# Variants of a minibinder against a VapC9 PIN-like protein

A tryptophan on a β-strand marked the binding site on the target, a VapC9 PIN-like domain-containing protein from Sulfolobaceae. A valine and an arginine followed it along the strand, and neighbouring helices completed the site with a mixture of aliphatic, polar and charged side chains.

Target sequence: MFAVISPSAFPKLDVILKKFSDYKLIVTTYGVSYALKNHINIDFALDRGVWVRSYSHKSGTFSDLPVHEAEAIMVASDLQAILIAVDDKVKKEAERLGVKVMSPD

Starting minibinder, 82 residues: NSSAEEKSERQLAEILADGYKIIEEVAKKYGLSQKDVEKMKKDLRDAVENRKGFPKTDEDVKKIARFLKAFIENSGEYIANQ

Modelled complex:
Amino acid sequence: MFAVISPSAFPKLDVILKKFSDYKLIVTTYGVSYALKNHINIDFALDRGVWVRSYSHKSGTFSDLPVHEAEAIMVASDLQAILIAVDDKVKKEAERLGVKVMSPD
Amino acid sequence: NSSAEEKSERQLAEILADGYKIIEEVAKKYGLSQKDVEKMKKDLRDAVENRKGFPKTDEDVKKIARFLKAFIENSGEYIANQ
Repeated sequence: MFAVISPSAFPKLDVILKKFSDYKLIVTTYGVSYALKNHINIDFALDRGVWVRSYSHKSGTFSDLPVHEAEAIMVASDLQAILIAVDDKVKKEAERLGVKVMSPD
Repeated sequence: NSSAEEKSERQLAEILADGYKIIEEVAKKYGLSQKDVEKMKKDLRDAVENRKGFPKTDEDVKKIARFLKAFIENSGEYIANQ
């Protein structure tokens, strides 16, 4: 079963890797860009078997979400995966689209 | 600095060209259709284009290349398992 990691949850990636070890974990290509721009180290996730996926181009209608959060929701929707998220606005938009949300803690 | 921007664009173009080669290798490995190959190439171009002006160091370039290679390999494996 797939679980997509919302980029705002990246600071808790070590906890996520432990808690969700039964999932195939996914980071997204815009999420990688976000992590690099903000100096958040996620490279070790590849060593732990985390996949990299994308949602090509045009996201659906999202009010005020950054593109890296919109991509994570759309990948989760497309793969019928859960979304691991911390940000309330991200959680609300994911739930509106029928994506199951779980907390990293 | 236009010299740094030109280097960044050149490095991203090299990543894209290398990515096309990796896509062809993955397509052969998993027996992917030409339609799947063209979609993967489009997705790769989109991912690279969205990083314009972004790698600031050679280490950034290495990280981007590593993540994009994983993206290509994971995409191929996903398609093969459908």

All structures were computed, and every statement about binding rested on a prediction for the modelled interface rather than on a measurement.

The starting binder met the target through helix 2, helix 3 and the loop between them. Helix 2 lay against target Thr29, Tyr30 and Ser33, and the loop against target Leu36 and Lys37. Helix 3 ran from the target's helices to its strand residues Trp51, Val52 and Arg53. Each design below carried mutations in the binder and was made from, and compared with, the working design, meaning the best one up to that point.

Design 1. Ser75Gln and Tyr78Asp, both in helix 3, were predicted to weaken binding greatly. Ser75 had hydrogen-bonded to target Arg53, whereas the glutamine found no lasting partner. Tyr78 had rested against target Phe2, Trp51, Arg53 and Leu79, and the aspartate kept only Arg53, with which it formed a salt bridge. The charge pair probably could not replace a ring covering a largely hydrophobic patch, although the cost could not be divided between the mutations. The starting sequence remained the working design.

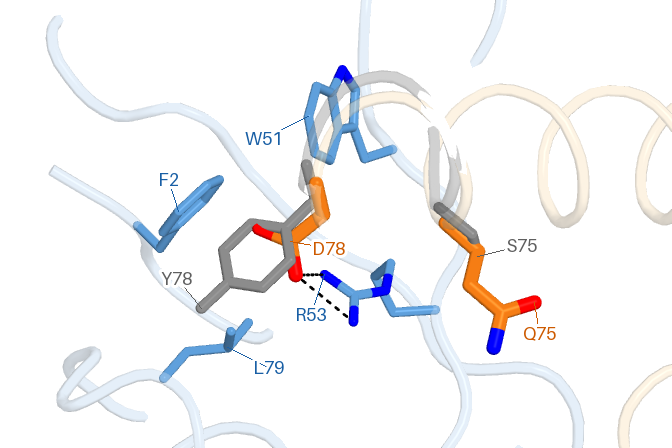
Tyr78Asp and Ser75Gln beside target Phe2, Trp51, Arg53 and Leu79, with old side chains in gray, new ones in orange and target residues in blue. Each close-up shows one of several predicted models, with close polar atoms joined by dashes; only those that persist from model to model count as bonds in the text.

Design 2. Arg51Phe in helix 2 was paired with Phe67Arg in helix 3, and predicted binding weakened sharply. Arg51 had lain against target Thr29 and Ser33, hydrogen-bonding to the serine and to the threonine's backbone. Phe67 had sat among target Val32, Ile42, Asp43 and Leu46. The variant could not be placed reliably on the target, so its contacts were unknown. Putting a charge into the mostly nonpolar pocket around position 67 was a plausible cause, though not an isolated one. Neither mutation was kept.

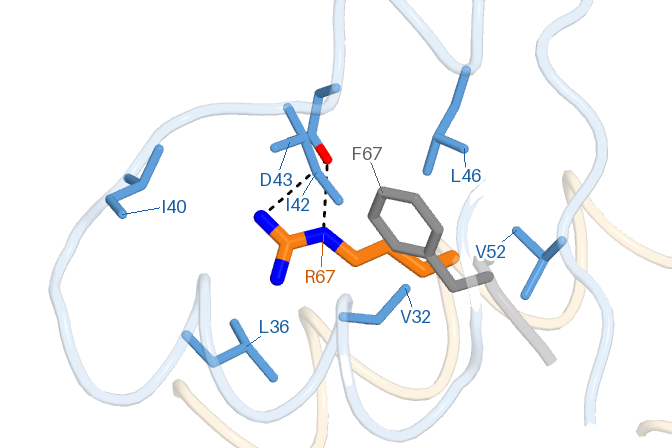
Phe67Arg among target Val32, Leu36, Ile42, Asp43 and Leu46.

Design 3. Phe67Tyr alone was predicted to weaken binding. The tyrosine kept the phenylalanine's neighbours, reached target Leu36 and hydrogen-bonded to the side chain and backbone of target Asp43. In helix 2, however, binder Asn50 lost its hydrogen bond to target Tyr30, and binder Arg51 its packing against target Ser33. Making room for the hydroxyl may have shifted the binder, and partly burying a polar group may have cost more than the new bonds returned. Phe67 was retained.

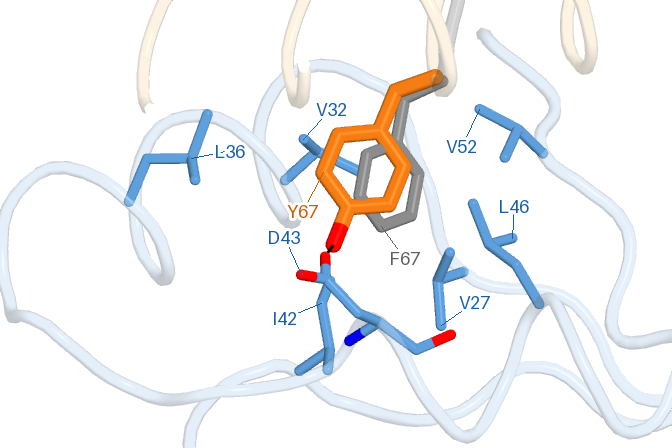
Phe67Tyr with target Val32, Leu36, Ile42, Asp43 and Leu46.

Design 4. Arg51Ser in helix 2 and Phe71Thr in helix 3 together weakened predicted binding severely. Phe71 had spanned target Thr29, Val52, Arg53 and Ser54, linking the helical and strand halves of the site, and Arg51 had also touched Thr29. No dependable model of the new complex emerged. Shortening both side chains probably left the middle of the interface underfilled, and the pair was dropped.

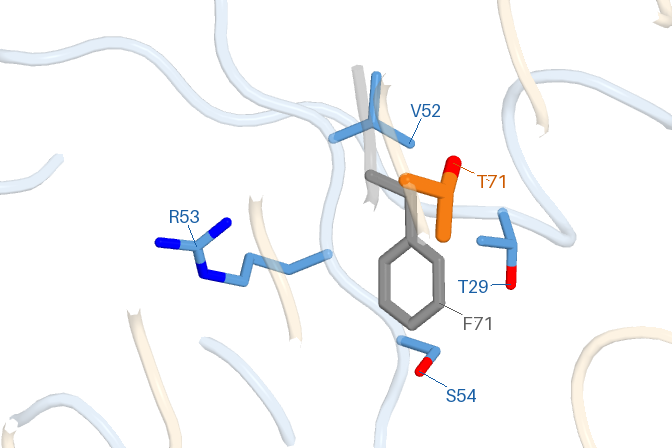
Phe71Thr next to target Thr29, Val52, Arg53 and Ser54.

Design 5. With Lys42Gln in helix 2 and Ser75His in helix 3, binding was predicted to be far weaker. Neither residue at position 42 held a persistent target contact, which pointed to position 75, where the histidine only grazed target Arg53 and the serine's hydrogen bond was gone. Elsewhere, binder Ala70 gained contact with target Leu46, while binder Arg51 lost its packing against target Ser33. The working design was unchanged.

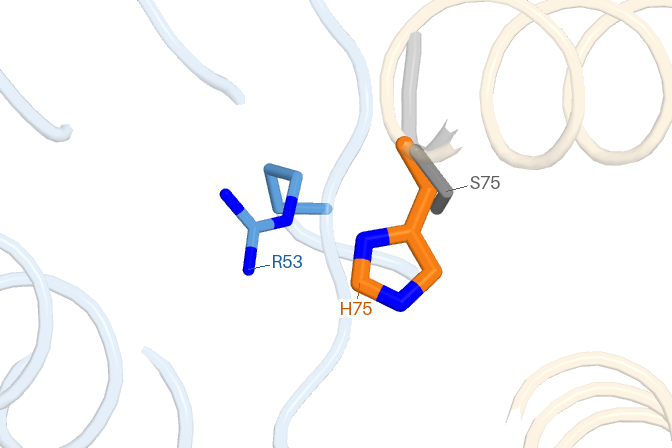
Ser75His beside target Arg53.

Design 6. Phe54Asp in the loop and Phe67Met in helix 3 were predicted to weaken binding by a wide margin. Phe54 had leaned on target Leu36 and Lys37, and the variant had no well-defined bound position. Aspartate offered little to a leucine, and flexible methionine may have filled the pocket at position 67 less well than a rigid ring. Either could have been responsible, and both were discarded.

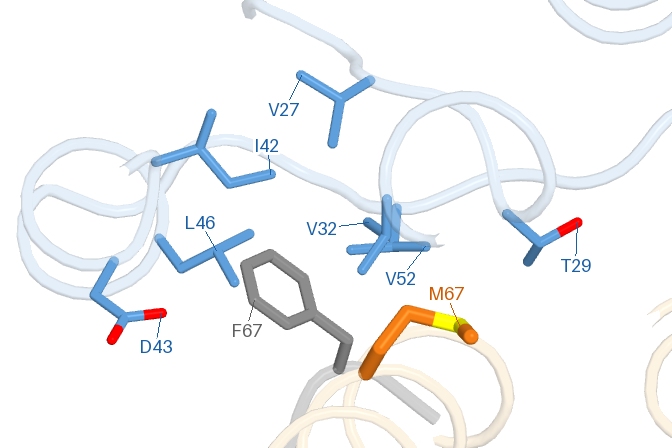
Phe67Met among target Val32, Ile42, Asp43, Leu46 and Val52.

Design 7. Phe54Asp, now with Asp60Val in helix 3, again weakened predicted binding greatly. Asp60 had only brushed target Leu36, so removing the ring at position 54 seemed the likelier cause, although the complex was too uncertain to confirm it. Any attraction between the new aspartate and target Lys37 apparently fell short of replacing nonpolar packing. The variant was set aside.

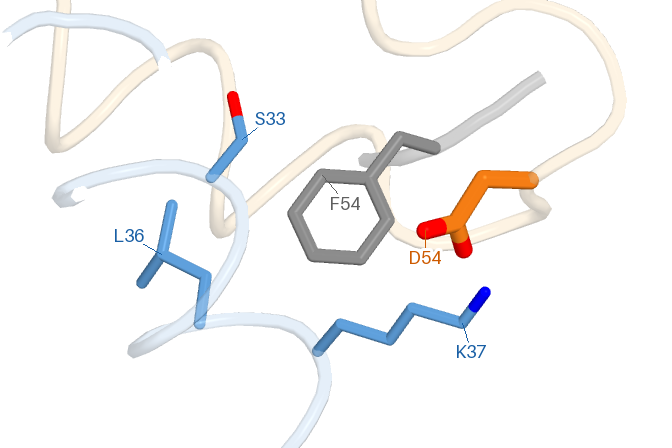
Phe54Asp near target Ser33, Leu36 and Lys37, with the variant superimposed on the earlier design's pose.

Design 8. Ser75Trp by itself was predicted to weaken binding severely. The indole touched target Ile26, Trp51, Val52, Arg53 and Leu79, and the residue hydrogen-bonded to the Val52 backbone. Yet the serine's bond to Arg53 disappeared, as did the packing of binder Tyr78 against that arginine. The longer list of neighbours thus brought no benefit, perhaps because the bulky ring disturbed an arrangement that a small polar residue allowed. Ser75 stayed.

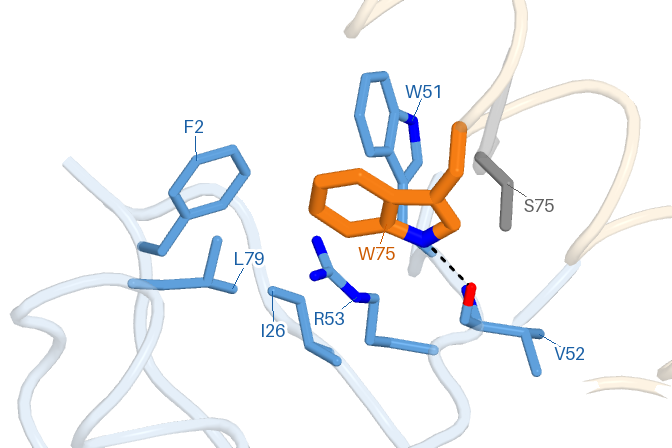
Ser75Trp with target Ile26, Trp51, Val52, Arg53 and Leu79.

Design 9. Combining Asn50Ser in helix 2 with Phe67Arg in helix 3 gave much weaker predicted binding. Asn50 had packed against and hydrogen-bonded to target Tyr30, but the new contacts could not be assigned with confidence. The arginine, shared with design 2, again suggested that the pocket lined by target Val32, Ile42 and Leu46 tolerated charge poorly, even with Asp43 beside it. The serine's own effect remained unknown, and the pair was not adopted.

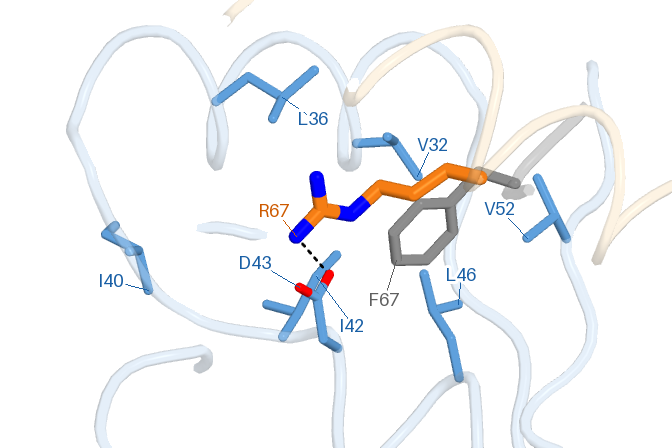
Phe67Arg with target Val32, Ile40, Ile42, Asp43 and Leu46.

Design 10. Asn50Phe and Arg51Phe, adjacent in helix 2, were predicted to strengthen binding. Phe50 gave up the asparagine's hydrogen bond to target Tyr30 but lay against target Thr29, Tyr30 and His57, and its backbone bonded to target Ser33. Phe51 replaced the arginine's contacts with packing against target Val32 and Ser33. Nonpolar cover of this target helix apparently outweighed the lost polar contacts, though neither mutation could be credited alone. The result also pointed further to Phe67Arg as the liability in design 2. This variant became the working design.

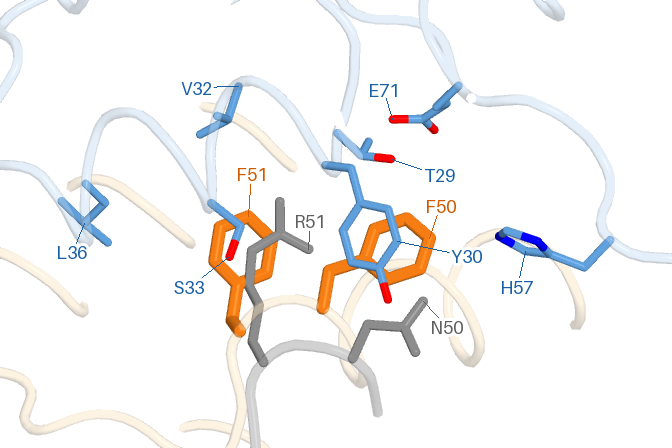
Arg51Phe and Asn50Phe beside target Thr29, Tyr30, Val32, Ser33 and His57.

Design 11. Asn74Tyr and Ser75Tyr in helix 3 were predicted to weaken binding greatly. Asn74 had rested on target Trp51 and hydrogen-bonded to the backbone of target Val52, next to the bond between binder Ser75 and target Arg53. Modelling yielded no trustworthy arrangement for the variant. The large rings probably could not reproduce this close polar fit along the strand, and they were not carried forward.

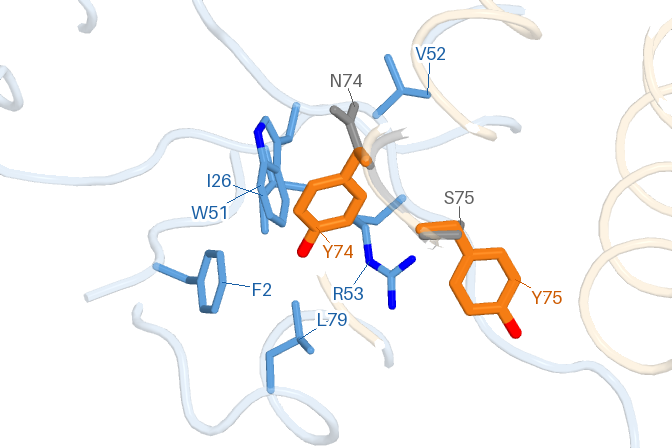
Asn74Tyr and Ser75Tyr near target Trp51, Val52 and Arg53, with the variant overlaid on the earlier design's pose.

Design 12. Asp46Gln in helix 2 and Asn74Val in helix 3 also weakened predicted binding sharply. Binder Asp46 had touched target His57, and the variant's placement was unresolved. A valine side chain could not hydrogen-bond to the target backbone as asparagine could, which offered an explanation consistent with design 11, although a contribution from Asp46Gln was not excluded. The working design stood.

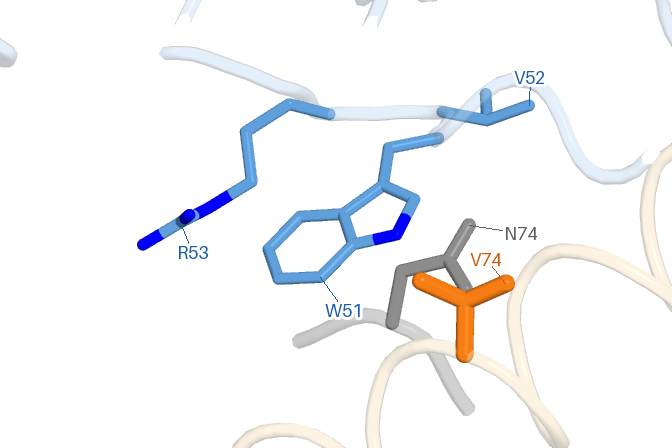
Asn74Val next to target Trp51, Val52 and Arg53.

Design 13. The single loop mutation Lys56Trp was predicted to strengthen binding. The lysine had made no stable contact, whereas the tryptophan settled against target Leu36 and Lys37. Binder Phe54 meanwhile lost touch with Leu36, and binder Phe50 gained contact with target Glu71. The broad indole probably helped by covering the leucine and the aliphatic stem of the target lysine. Trp56 joined Phe50 and Phe51 in the working design.

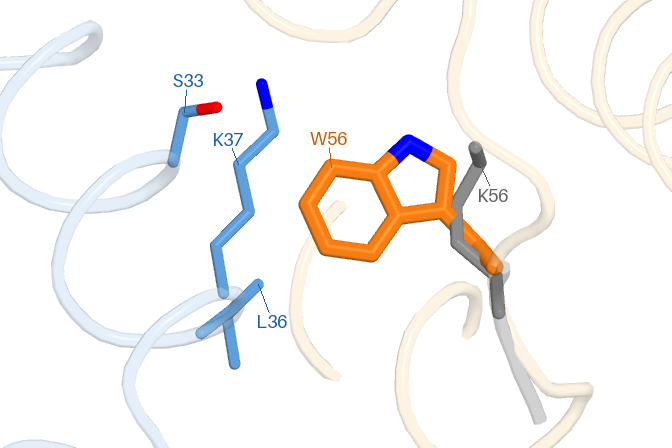
Lys56Trp beside target Ser33, Leu36 and Lys37.

Design 14. Ile64Arg and Ser75Trp, both in helix 3, left predicted binding far weaker. Arg64 touched target Leu36 as the isoleucine had, and Trp75 lay against target Arg53 without the serine's hydrogen bond. Farther away, binder Phe50 lost its backbone bond to target Ser33 and its contact with target Glu71, and binder Trp56 parted from target Lys37. Given design 8, Ser75Trp may have been enough to explain the result, leaving the effect of Ile64Arg uncertain. Both were rejected.

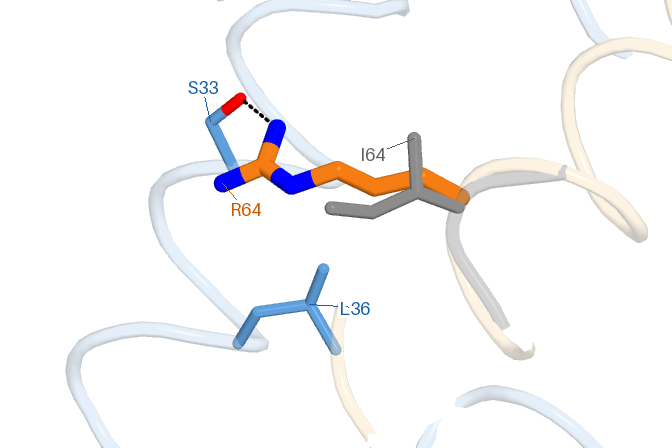
Ile64Arg near target Ser33 and Leu36.

Design 15. Phe50Ser in helix 2 and Phe54Trp in the loop together strengthened predicted binding. Ser50 lost contact with target Glu71 but kept the packing against target Thr29 and Tyr30 and the backbone bond to target Ser33, adding hydrogen bonds to Thr29 and the Tyr30 backbone. Trp54 rested on target Lys37, as the phenylalanine had. Target Thr29 now touched binder Phe51 in place of binder Phe71. A small hydroxyl-bearing residue may have seated helix 2 more snugly, but the larger loop ring could also have contributed. Both mutations entered the working design.

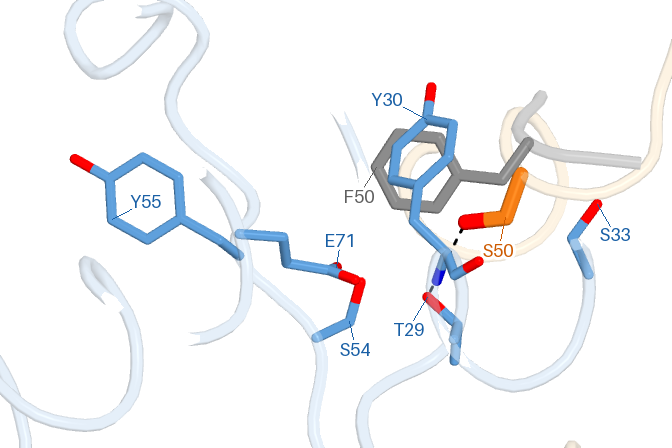
Phe50Ser with target Thr29, Tyr30, Ser33 and Glu71.

Design 16. Lys42Leu in helix 2 left predicted binding essentially unchanged. The lysine had made only glancing contact with target Ser56, and the leucine made none that persisted, as might be expected at the rim of an interface. Lys42 was kept.

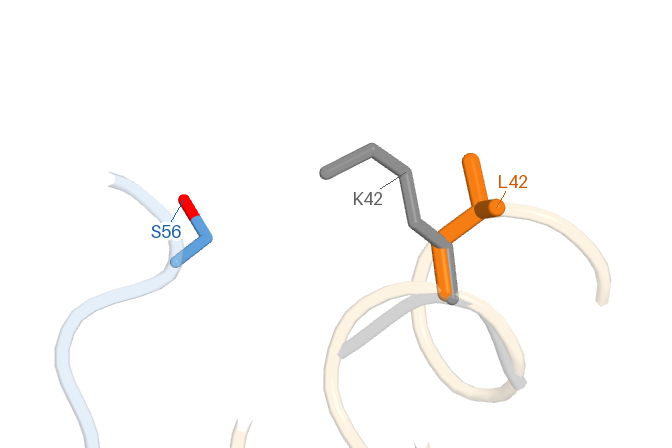
Lys42Leu near target Ser56.

Design 15 was the best overall. It differed from the start by Asn50Ser, Arg51Phe, Phe54Trp and Lys56Trp, and was predicted to bind far more strongly, through a confidently modelled interface.

Final sequence: NSSAEEKSERQLAEILADGYKIIEEVAKKYGLSQKDVEKMKKDLRDAVESFKGWPWTDEDVKKIARFLKAFIENSGEYIANQ

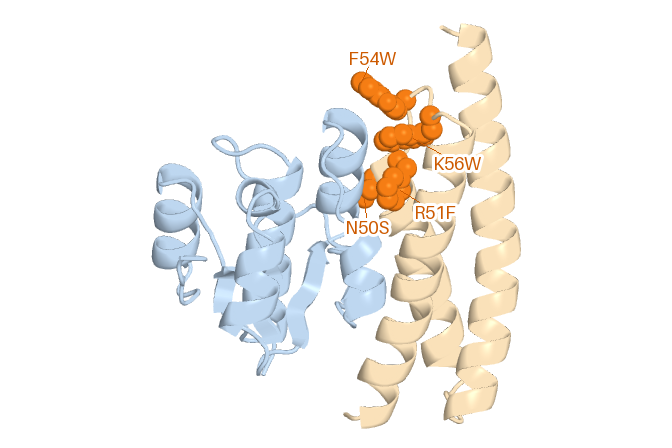
The whole final complex, with the target in pale blue, the binder in pale orange and the side chains that differ from the start as orange spheres.

In binder helix 3, the predictions favored phenylalanine at position 67, in the pocket formed by target Val32, Ile42, Asp43 and Leu46, where even tyrosine was worse. They also favored compact hydrogen-bonding residues along the target strand, with binder Asn74 facing the Val52 backbone and binder Ser75 facing Arg53. Aromatic rings at binder positions 71 and 78 appeared to suit the surface around target Val52 and Trp51, although these positions, like 74, were changed only in pairs.

In binder helix 2 and the loop, the favored combination was a small polar residue at 50 against target Thr29 and Tyr30, phenylalanine at 51 over target Thr29, Val32 and Ser33, and tryptophans at 54 and 56 over the target's Leu36 and Lys37 patch, with only the benefit of Trp56 shown in isolation. The predictions argued against larger side chains at binder position 75 and, on the evidence of paired mutations, against arginine at 67, aspartate in place of the rings at 54 or 78, and loss of the asparagine at 74.